Engineer: An arginine on a strand of the target, the ribonuclease P protein component from Actinomycetes, meets both acidic and hydrophobic side chains of a 72-residue minibinder.

The target sequence is: MRRSADFQQTVRRGARGGRDTLVVHLTTSTDPGPPVVGLVVSRAVGNAVTRNRVKRRLRALVTARLGDVPDGSLLVVRAQPAAARSSSGELGRDLDRALTTARRRLTGRDEHRAPA

The starting binder is: HPSAFEIFLEVARELGVSIDEFLREMARRLGRPMTLEQLEEGFRNPEPRVLSVMFDLFNKFDIGDPFLDRLQ

Predicted structure:
């Protein structure tokens, strides 16, 4: 088994992309395989009905965008309170922008990791 | 410093979430038995289906925010 994805590494040291409705944390490795996704909907988003609605919307939006996430990635998505008041379109735009930011930061981090 | 699995256990304890209940729900959703050792392995080597179920239960039991906050 190749070294597993590390949640701690992803959240603490991964490439972060934040927007009003959500935050993403992204790392990648050379391991083959589909992206692995964790989705958290904060208690601050609302009651259980509201959180389930936001969760379902974000799951669909992330699933539709997995082609934009590199193989071997660990992606953690956390909904912010504003997600409760946002349309699927607004969430989708925020997700696209957050992923773009995280991918750019991931690339910049790779450039800083010069060979020893 | 604690592993992600150790942080999960701490958060579950503080929230009063039964680990046995968490494991039973994992097993039901995955359609197979789930031991504590297999849950720990899921944190070290997450697979898409297992991770999806794990985070669904994080959301159900309100573990997600405190778990992620402690990882940071």
């Amino acid at each position: 088994m190749r070294r597993s994805a590390d949640f701690q590494q992803t959240v603490r040291r991964g490439a972060r992309g934040g927007r009003d409705t959500l935050v993403v944390h992204l790392t990648t490795s050379t391991d083959p395989g589909p992206p692995v996704v964790g989705l958290v909907v904060s208690r601050a988003v609302g009651n259980a009905v509201t959180r389930n609605r936001v969760k379902r919307r974000l799951r669909a939006l992330v699933t539709a965008r997995l082609g934009d996430v590199p193989d071997g990635s660990l992606l953690v998505v956390r909904a912010q309170p504003a997600a409760a008041r946002s349309s699927s379109g607004e969430l989708g735009r925020d997700l696209d922008r957050a992923l773009t930011t995280a991918r750019r930061r991931l690339t910049g981090r790779d450039e800083h990791r010069a060979p020893a | 410093h604690p592993s992600a699995f150790e942080i999960f256990l701490e958060v579950a304890r503080e929230l009063g979430v039964s680990i046995d209940e968490f494991l039973r729900e994992m097993a039901r959703r995955l359609g197979r038995p789930m031991t504590l050792e297999q849950l720990e392995e899921g944190f070290r080597n997450p697979e898409p289906r297992v991770l999806s179920v794990m985070f669904d239960l994080f959301n159900k039991f309100d573990i997600g925010d405190p778990f992620l906050d402690r990882l940071q």

Analyst: That is target Arg78. Every structure here is computed rather than measured, and each verdict on binding comes from a predicted score for the interface. Each binder mutant is compared with the parent sequence, meaning the best design so far.

Engineer: What does p.Asn59Ile do in helix 4?

Analyst: Predicted binding is reduced. Asn59 hydrogen-bonds to the backbone of target Leu39 and Val41 and rests against Lys55, whereas the mutant cannot be placed reliably. Isoleucine's side chain cannot make those bonds, which probably explains the loss.

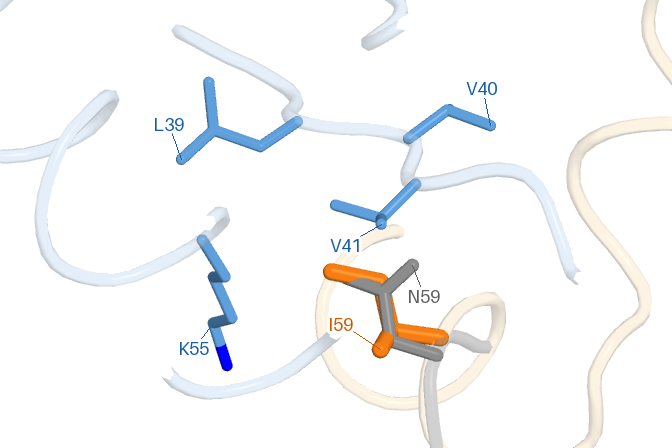
Binder p.Asn59Ile is shown with the old side chain gray, the new one orange, and target Leu39, Val40, Val41 and Lys55 blue. In every panel, a dashed line is a polar contact in that particular model; the text follows the consensus of the predictions, so the two can differ.

Engineer: And p.Glu47Ile, in the loop before helix 4?

Analyst: It is predicted to be neutral, so the parent sequence stays. Both side chains only graze target Val36, which may be why trading a charge for a hydrophobic group matters little.

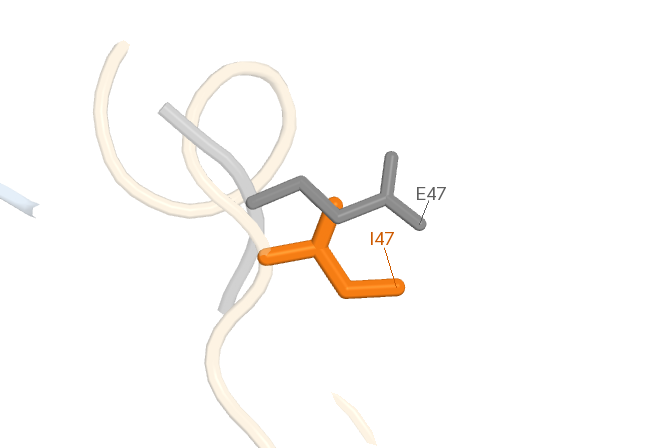
Binder p.Glu47Ile is shown with no target residue near enough to draw.

Engineer: What about p.Pro46Met in the same loop?

Analyst: This is a better predicted binder and becomes the parent sequence. Proline lies against target Ala5, while methionine reaches Phe7, Thr10 and Leu74. Its longer, flexible side chain seems to suit that largely nonpolar patch.

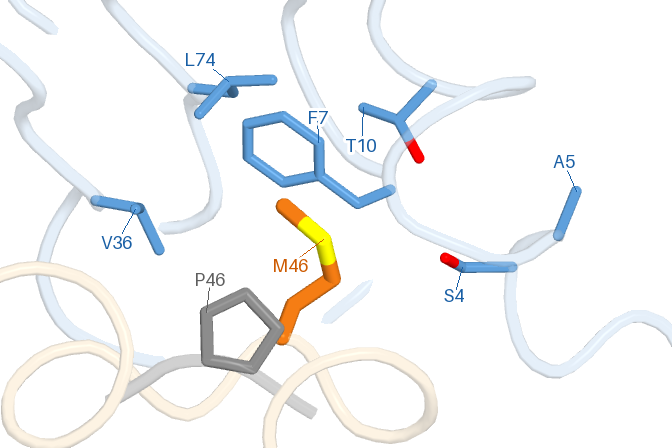
Binder p.Pro46Met appears with target Ala5, Phe7, Thr10 and Leu74.

Engineer: How does p.Ser52Pro fare in helix 4?

Analyst: It is far inferior by the score. Ser52 hydrogen-bonds to the backbone of target Val37 in this parent sequence, and the mutant has no dependable pose. Proline removes the hydroxyl and constrains the backbone, which this background apparently tolerates poorly.

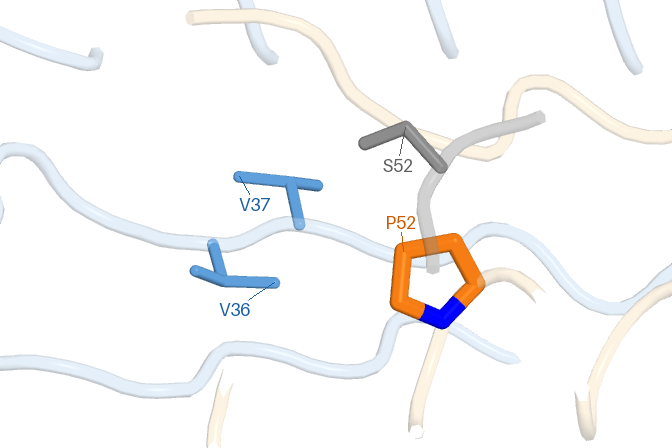
Binder p.Ser52Pro appears beside target Val36 and Val37.

Engineer: What comes of p.Phe43Thr + p.Gly64Leu + p.Arg70Leu?

Analyst: Predicted binding is greatly reduced, and the binder's placement becomes uncertain. Beforehand, Phe43 in helix 3 sits against target Phe7; in helix 5, Gly64 brushes target Val40 and Arg70 has no lasting contact. Losing the aromatic ring or adding bulk at position 64 could hurt, but the effects cannot be separated.

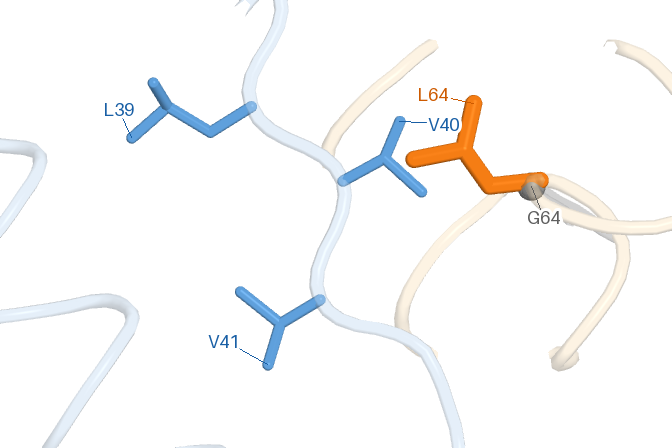
Binder p.Gly64Leu is overlaid on the parent pose, with target Leu39, Val40 and Val41.

Engineer: And p.Phe43Tyr alone?

Analyst: Predicted binding is improved, and the substitution is carried forward. The ring moves from target Phe7 to Leu74 as the pose shifts. The backbone of binder Arg44 gains a hydrogen bond to target Arg12, and binder Met46 gains target Arg12 and Ser73, although binder Phe55 leaves target Phe7. The benefit may come from this rearrangement as a whole.

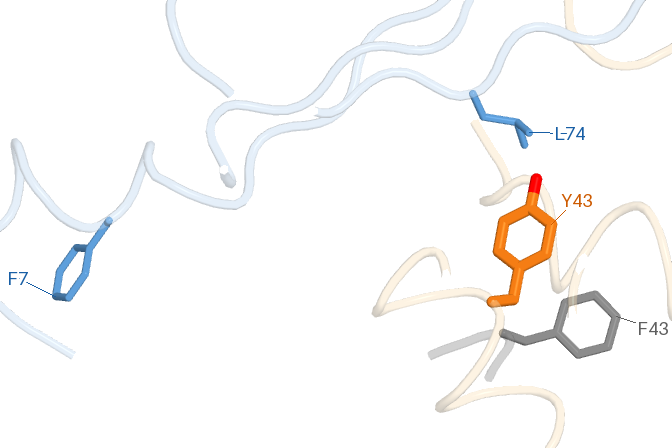
Binder p.Phe43Tyr appears with target Phe7 and Leu74.

Engineer: What happens with p.Tyr43Phe + p.Arg44Lys + p.Val53Thr?

Analyst: That mutant is a poorer predicted binder. Phe43 returns to target Phe7, and Lys44 merely skims target Ser4, Ala5 and Asp6, without the bond to Arg12. Position 53, in helix 4, has no steady contact either way. Undoing the previous shift is a plausible cause, though no substitution is isolated.

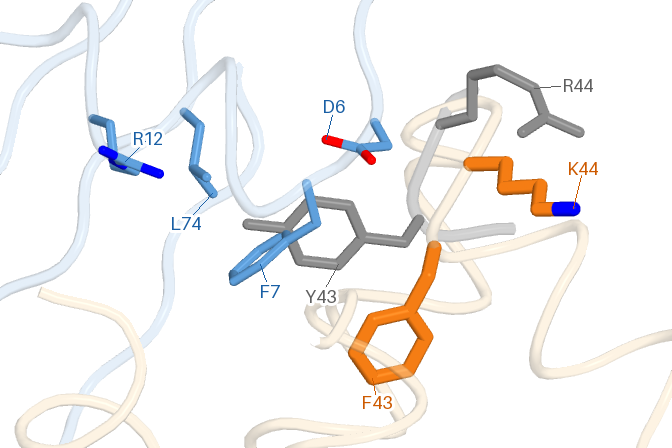
Binder p.Tyr43Phe + p.Arg44Lys is shown with target Asp6, Phe7, Arg12 and Leu74.

Engineer: How does p.Ser52Pro do with Tyr43 present?

Analyst: It is predicted to be strongly deleterious. Ser52 has no regular partner here, and proline adds contact with target Val36. However, the binder shifts, separating its Tyr43 from target Leu74 and its Arg44 and Met46 from target Arg12. Those losses probably outweigh the gains.

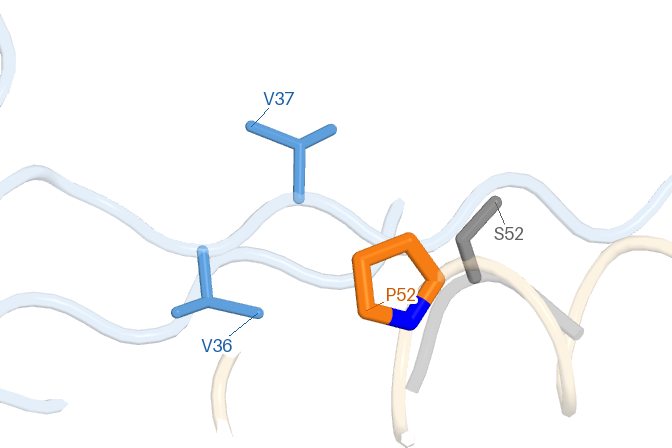
Binder p.Ser52Pro is drawn with target Val36 and Val37.

Engineer: What about p.Arg44Asn in helix 3?

Analyst: It is a much poorer predicted binder. Asn44 loses the backbone hydrogen bond to target Arg12, and binder Tyr43 and Met46 give up contacts as the pose moves. Since either residue could make a backbone bond, the side chain presumably acts indirectly.

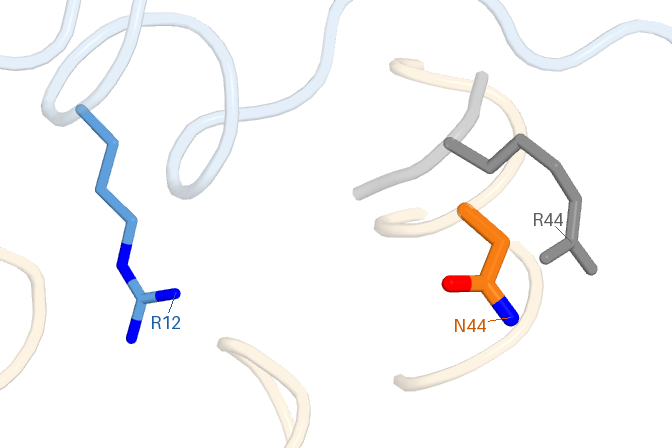
Binder p.Arg44Asn appears with target Arg12.

Engineer: And p.Arg44Asn + p.Ser52Pro + p.Leu57Val?

Analyst: The combination is superior by the score and becomes the parent sequence. Asn44 keeps the backbone bond to target Arg12, and Pro52 rests on target Val36. Binder Asn59 also gains target Val40, and binder Asp62 gains target Arg43. Position 57, in helix 4, makes no steady contact before or after. The contacts do not explain why two individually deleterious substitutions work in this company.

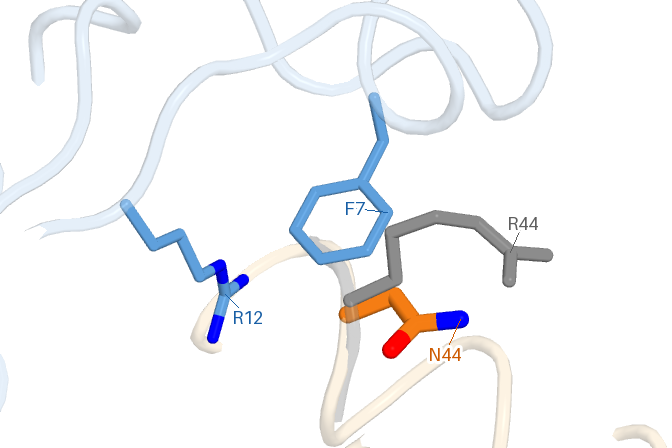
Binder p.Arg44Asn is drawn with target Phe7 and Arg12.

Engineer: How does p.Glu41Asp + p.Asn45Ile + p.Glu47Arg compare?

Analyst: Predicted binding is sharply reduced. In helix 3, Asp41 picks up a faint touch on target Ser4, while Ile45 loses asparagine's glancing contacts with target Arg2 and Arg12. Binder position 47 still grazes target Val36. The pose shifts, costing binder Met46 its contact with target Ser73 and binder Phe55 its contact with target Leu74, so peripheral changes seem able to disturb the center.

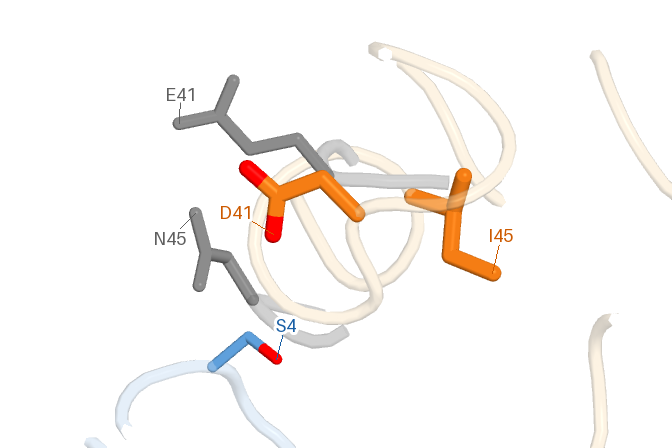
Binder p.Glu41Asp + p.Asn45Ile is shown with target Ser4, the parent overlaid on the mutant pose.

Engineer: What does p.Asp62Tyr do in the loop after helix 4?

Analyst: By the score, it is far inferior. Asp62 lies against target Arg43 and forms a salt bridge with it, whereas the mutant finds no convincing pose. A bulky, neutral ring is probably a poor replacement for that negative charge.

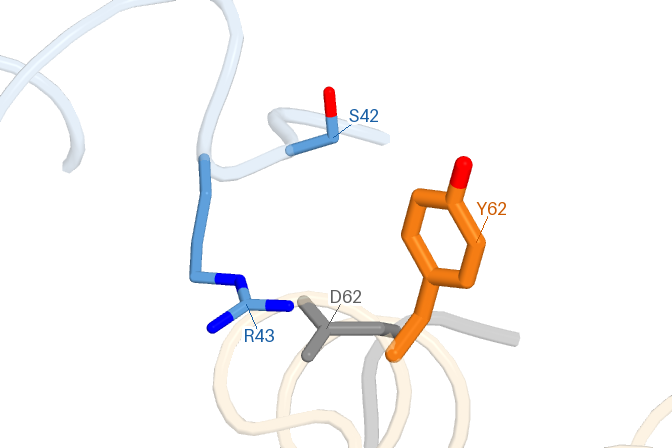
Binder p.Asp62Tyr is overlaid on the parent pose, with target Ser42 and Arg43.

Engineer: And p.Asn44Tyr + p.Asn45Trp + p.Asp62Trp?

Analyst: Together they are predicted to be strongly deleterious, and no trustworthy complex emerges. Large aromatics replace the residue bonded to target Arg12, its lightly engaged neighbor and the partner of target Arg43. Losing the salt bridge would fit the previous result, though crowding may contribute.

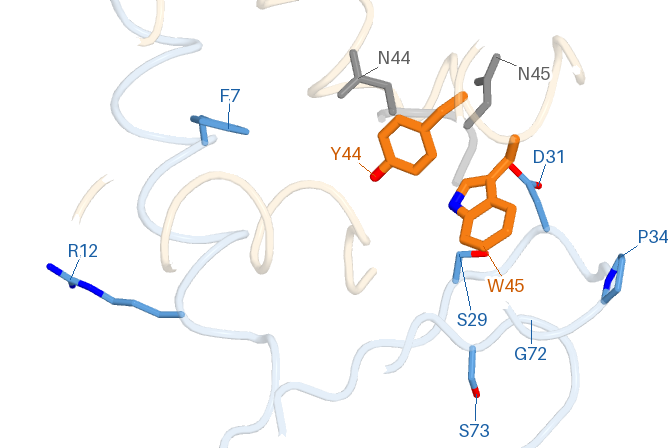
Binder p.Asn44Tyr + p.Asn45Trp appears with target residues including Phe7, Arg12, Gly72 and Ser73.

Engineer: What about p.Met46Ala + p.Phe55Ala + p.Asn59Asp?

Analyst: This is a far poorer predicted binder, with no reliable placement. In the parent sequence, Met46 contacts target Thr27, Ser73 and Leu74, and Phe55 in helix 4 covers target Gly38, Val40, Leu74 and Val76. Alanines would remove much of that packing, and aspartate lacks the amide donor that Asn59 offers the target backbone. Any of these could matter.

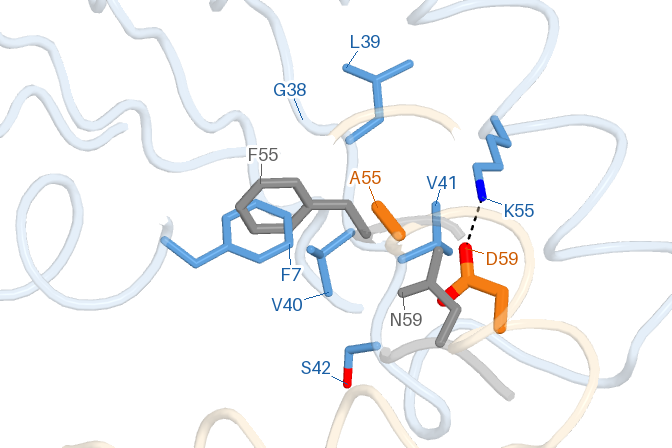
Binder p.Phe55Ala + p.Asn59Asp appears with target residues including Gly38, Leu39, Val40 and Val41.

Engineer: How does p.Phe55Lys fare?

Analyst: Predicted binding is greatly reduced, and the pose is unresolved. Target Gly38 has no side chain, which probably leaves room for a ring among the neighboring valines and leucine. Lysine would bring a charge into that hydrophobic space and fill it poorly.

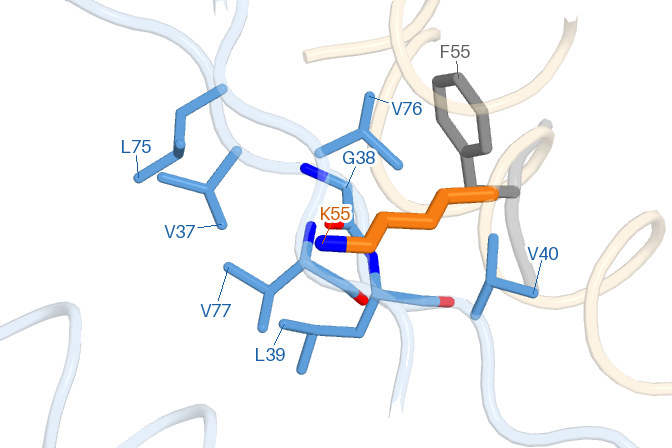
Binder p.Phe55Lys is overlaid on the parent pose, with target residues including Gly38, Val40 and Val76.

Engineer: And p.Gln72Ile at the binder's C-terminus?

Analyst: It is markedly inferior by the score. Glutamine has no stable contact here, while isoleucine reaches target Val11 and His25. The binder shifts toward target Phe7, and its Leu51 and Phe55 both leave target Leu74. The new contact seems to come at the expense of central packing.

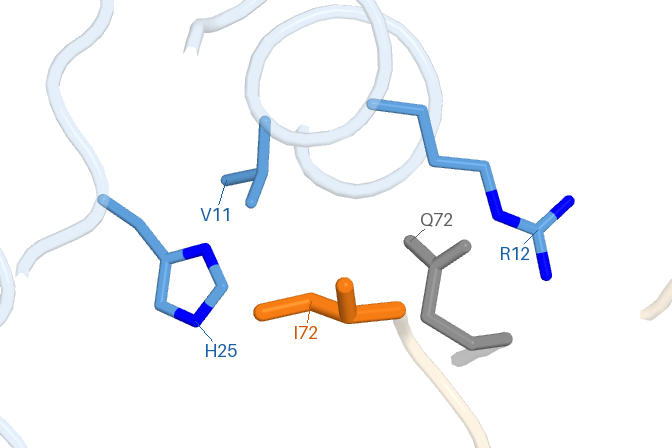
Binder p.Gln72Ile is shown with target Val11, Arg12 and His25, the parent overlaid on the mutant pose.

Engineer: What does p.Asn45Trp do by itself?

Analyst: It gives a much poorer predicted binder. Asparagine only brushes target Arg2 and Arg12, whereas tryptophan settles against target Phe7. Binder Met46, Leu51 and Phe55 join it there, while contacts with target Ser73, Leu74 and His25 are lost. The large ring appears to draw the binder into a less favorable position.

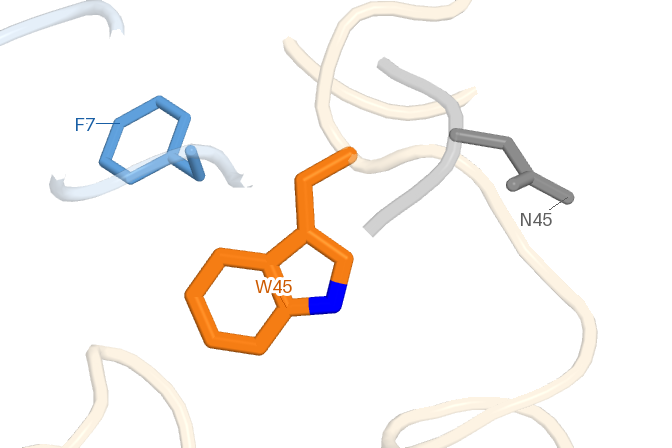
Binder p.Asn45Trp is shown with target Phe7, the parent overlaid on the mutant pose.

Engineer: What about the reversion p.Asn44Arg?

Analyst: It is predicted to be strongly deleterious. The backbone bond to target Arg12 gives way to faint contacts with target Ala5 and Asp6, and the shifted binder loses packing on target Ser73 and Leu74. Asparagine is thus favored alongside binder Pro52 and Val57, although arginine is favored with Ser52 and Leu57.

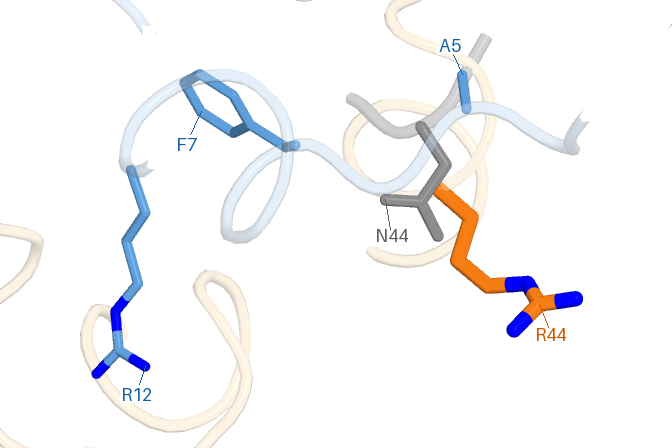
Binder p.Asn44Arg appears with target Ala5, Phe7 and Arg12.

Engineer: Which design is best overall?

Analyst: The one carrying p.Phe43Tyr + p.Arg44Asn + p.Pro46Met + p.Ser52Pro + p.Leu57Val. It is a far better predicted binder than the start, with a confidently modeled interface.

Its sequence is: HPSAFEIFLEVARELGVSIDEFLREMARRLGRPMTLEQLEEGYNNMEPRVLPVMFDVFNKFDIGDPFLDRLQ

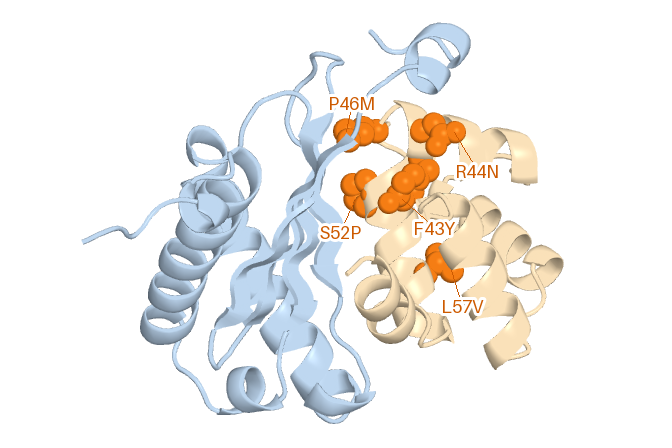
The whole final complex shows the target in pale blue, the binder in pale orange, and side chains that differ from the start as orange spheres.

Engineer: So what does this target want from a binder?

Analyst: The predictions favor hydrophobic packing across its strands. That means an aromatic ring at binder position 55 over target Gly38, Val40, Leu74 and Val76, and a flexible methionine at binder position 46 reaching target Thr27, Ser73 and Leu74. Binder Leu51 and Leu68 extend this surface, though no mutant tests them.

Around it, they favor matched polar groups: the amide of binder Asn59 against the backbone of target Leu39 and Val41, an acid at binder position 62 for target Arg43, and the backbone of binder position 44 bonded to target Arg12. Binder Asp56 pairs with target Lys55, and binder Asp65 and Asp69 with target Arg78, also untested. In the binder, tyrosine is preferred at position 43 despite having no steady final contact, and Asn44, Pro52 and Val57 are best kept together.

The predictions disfavor lysine at binder position 55, losing the amide at 59 and replacing the acid at 62 with an aromatic. They also disfavor hydrophobic additions at 45 or 72 that pull the binder toward target Phe7 and away from Ser73 and Leu74.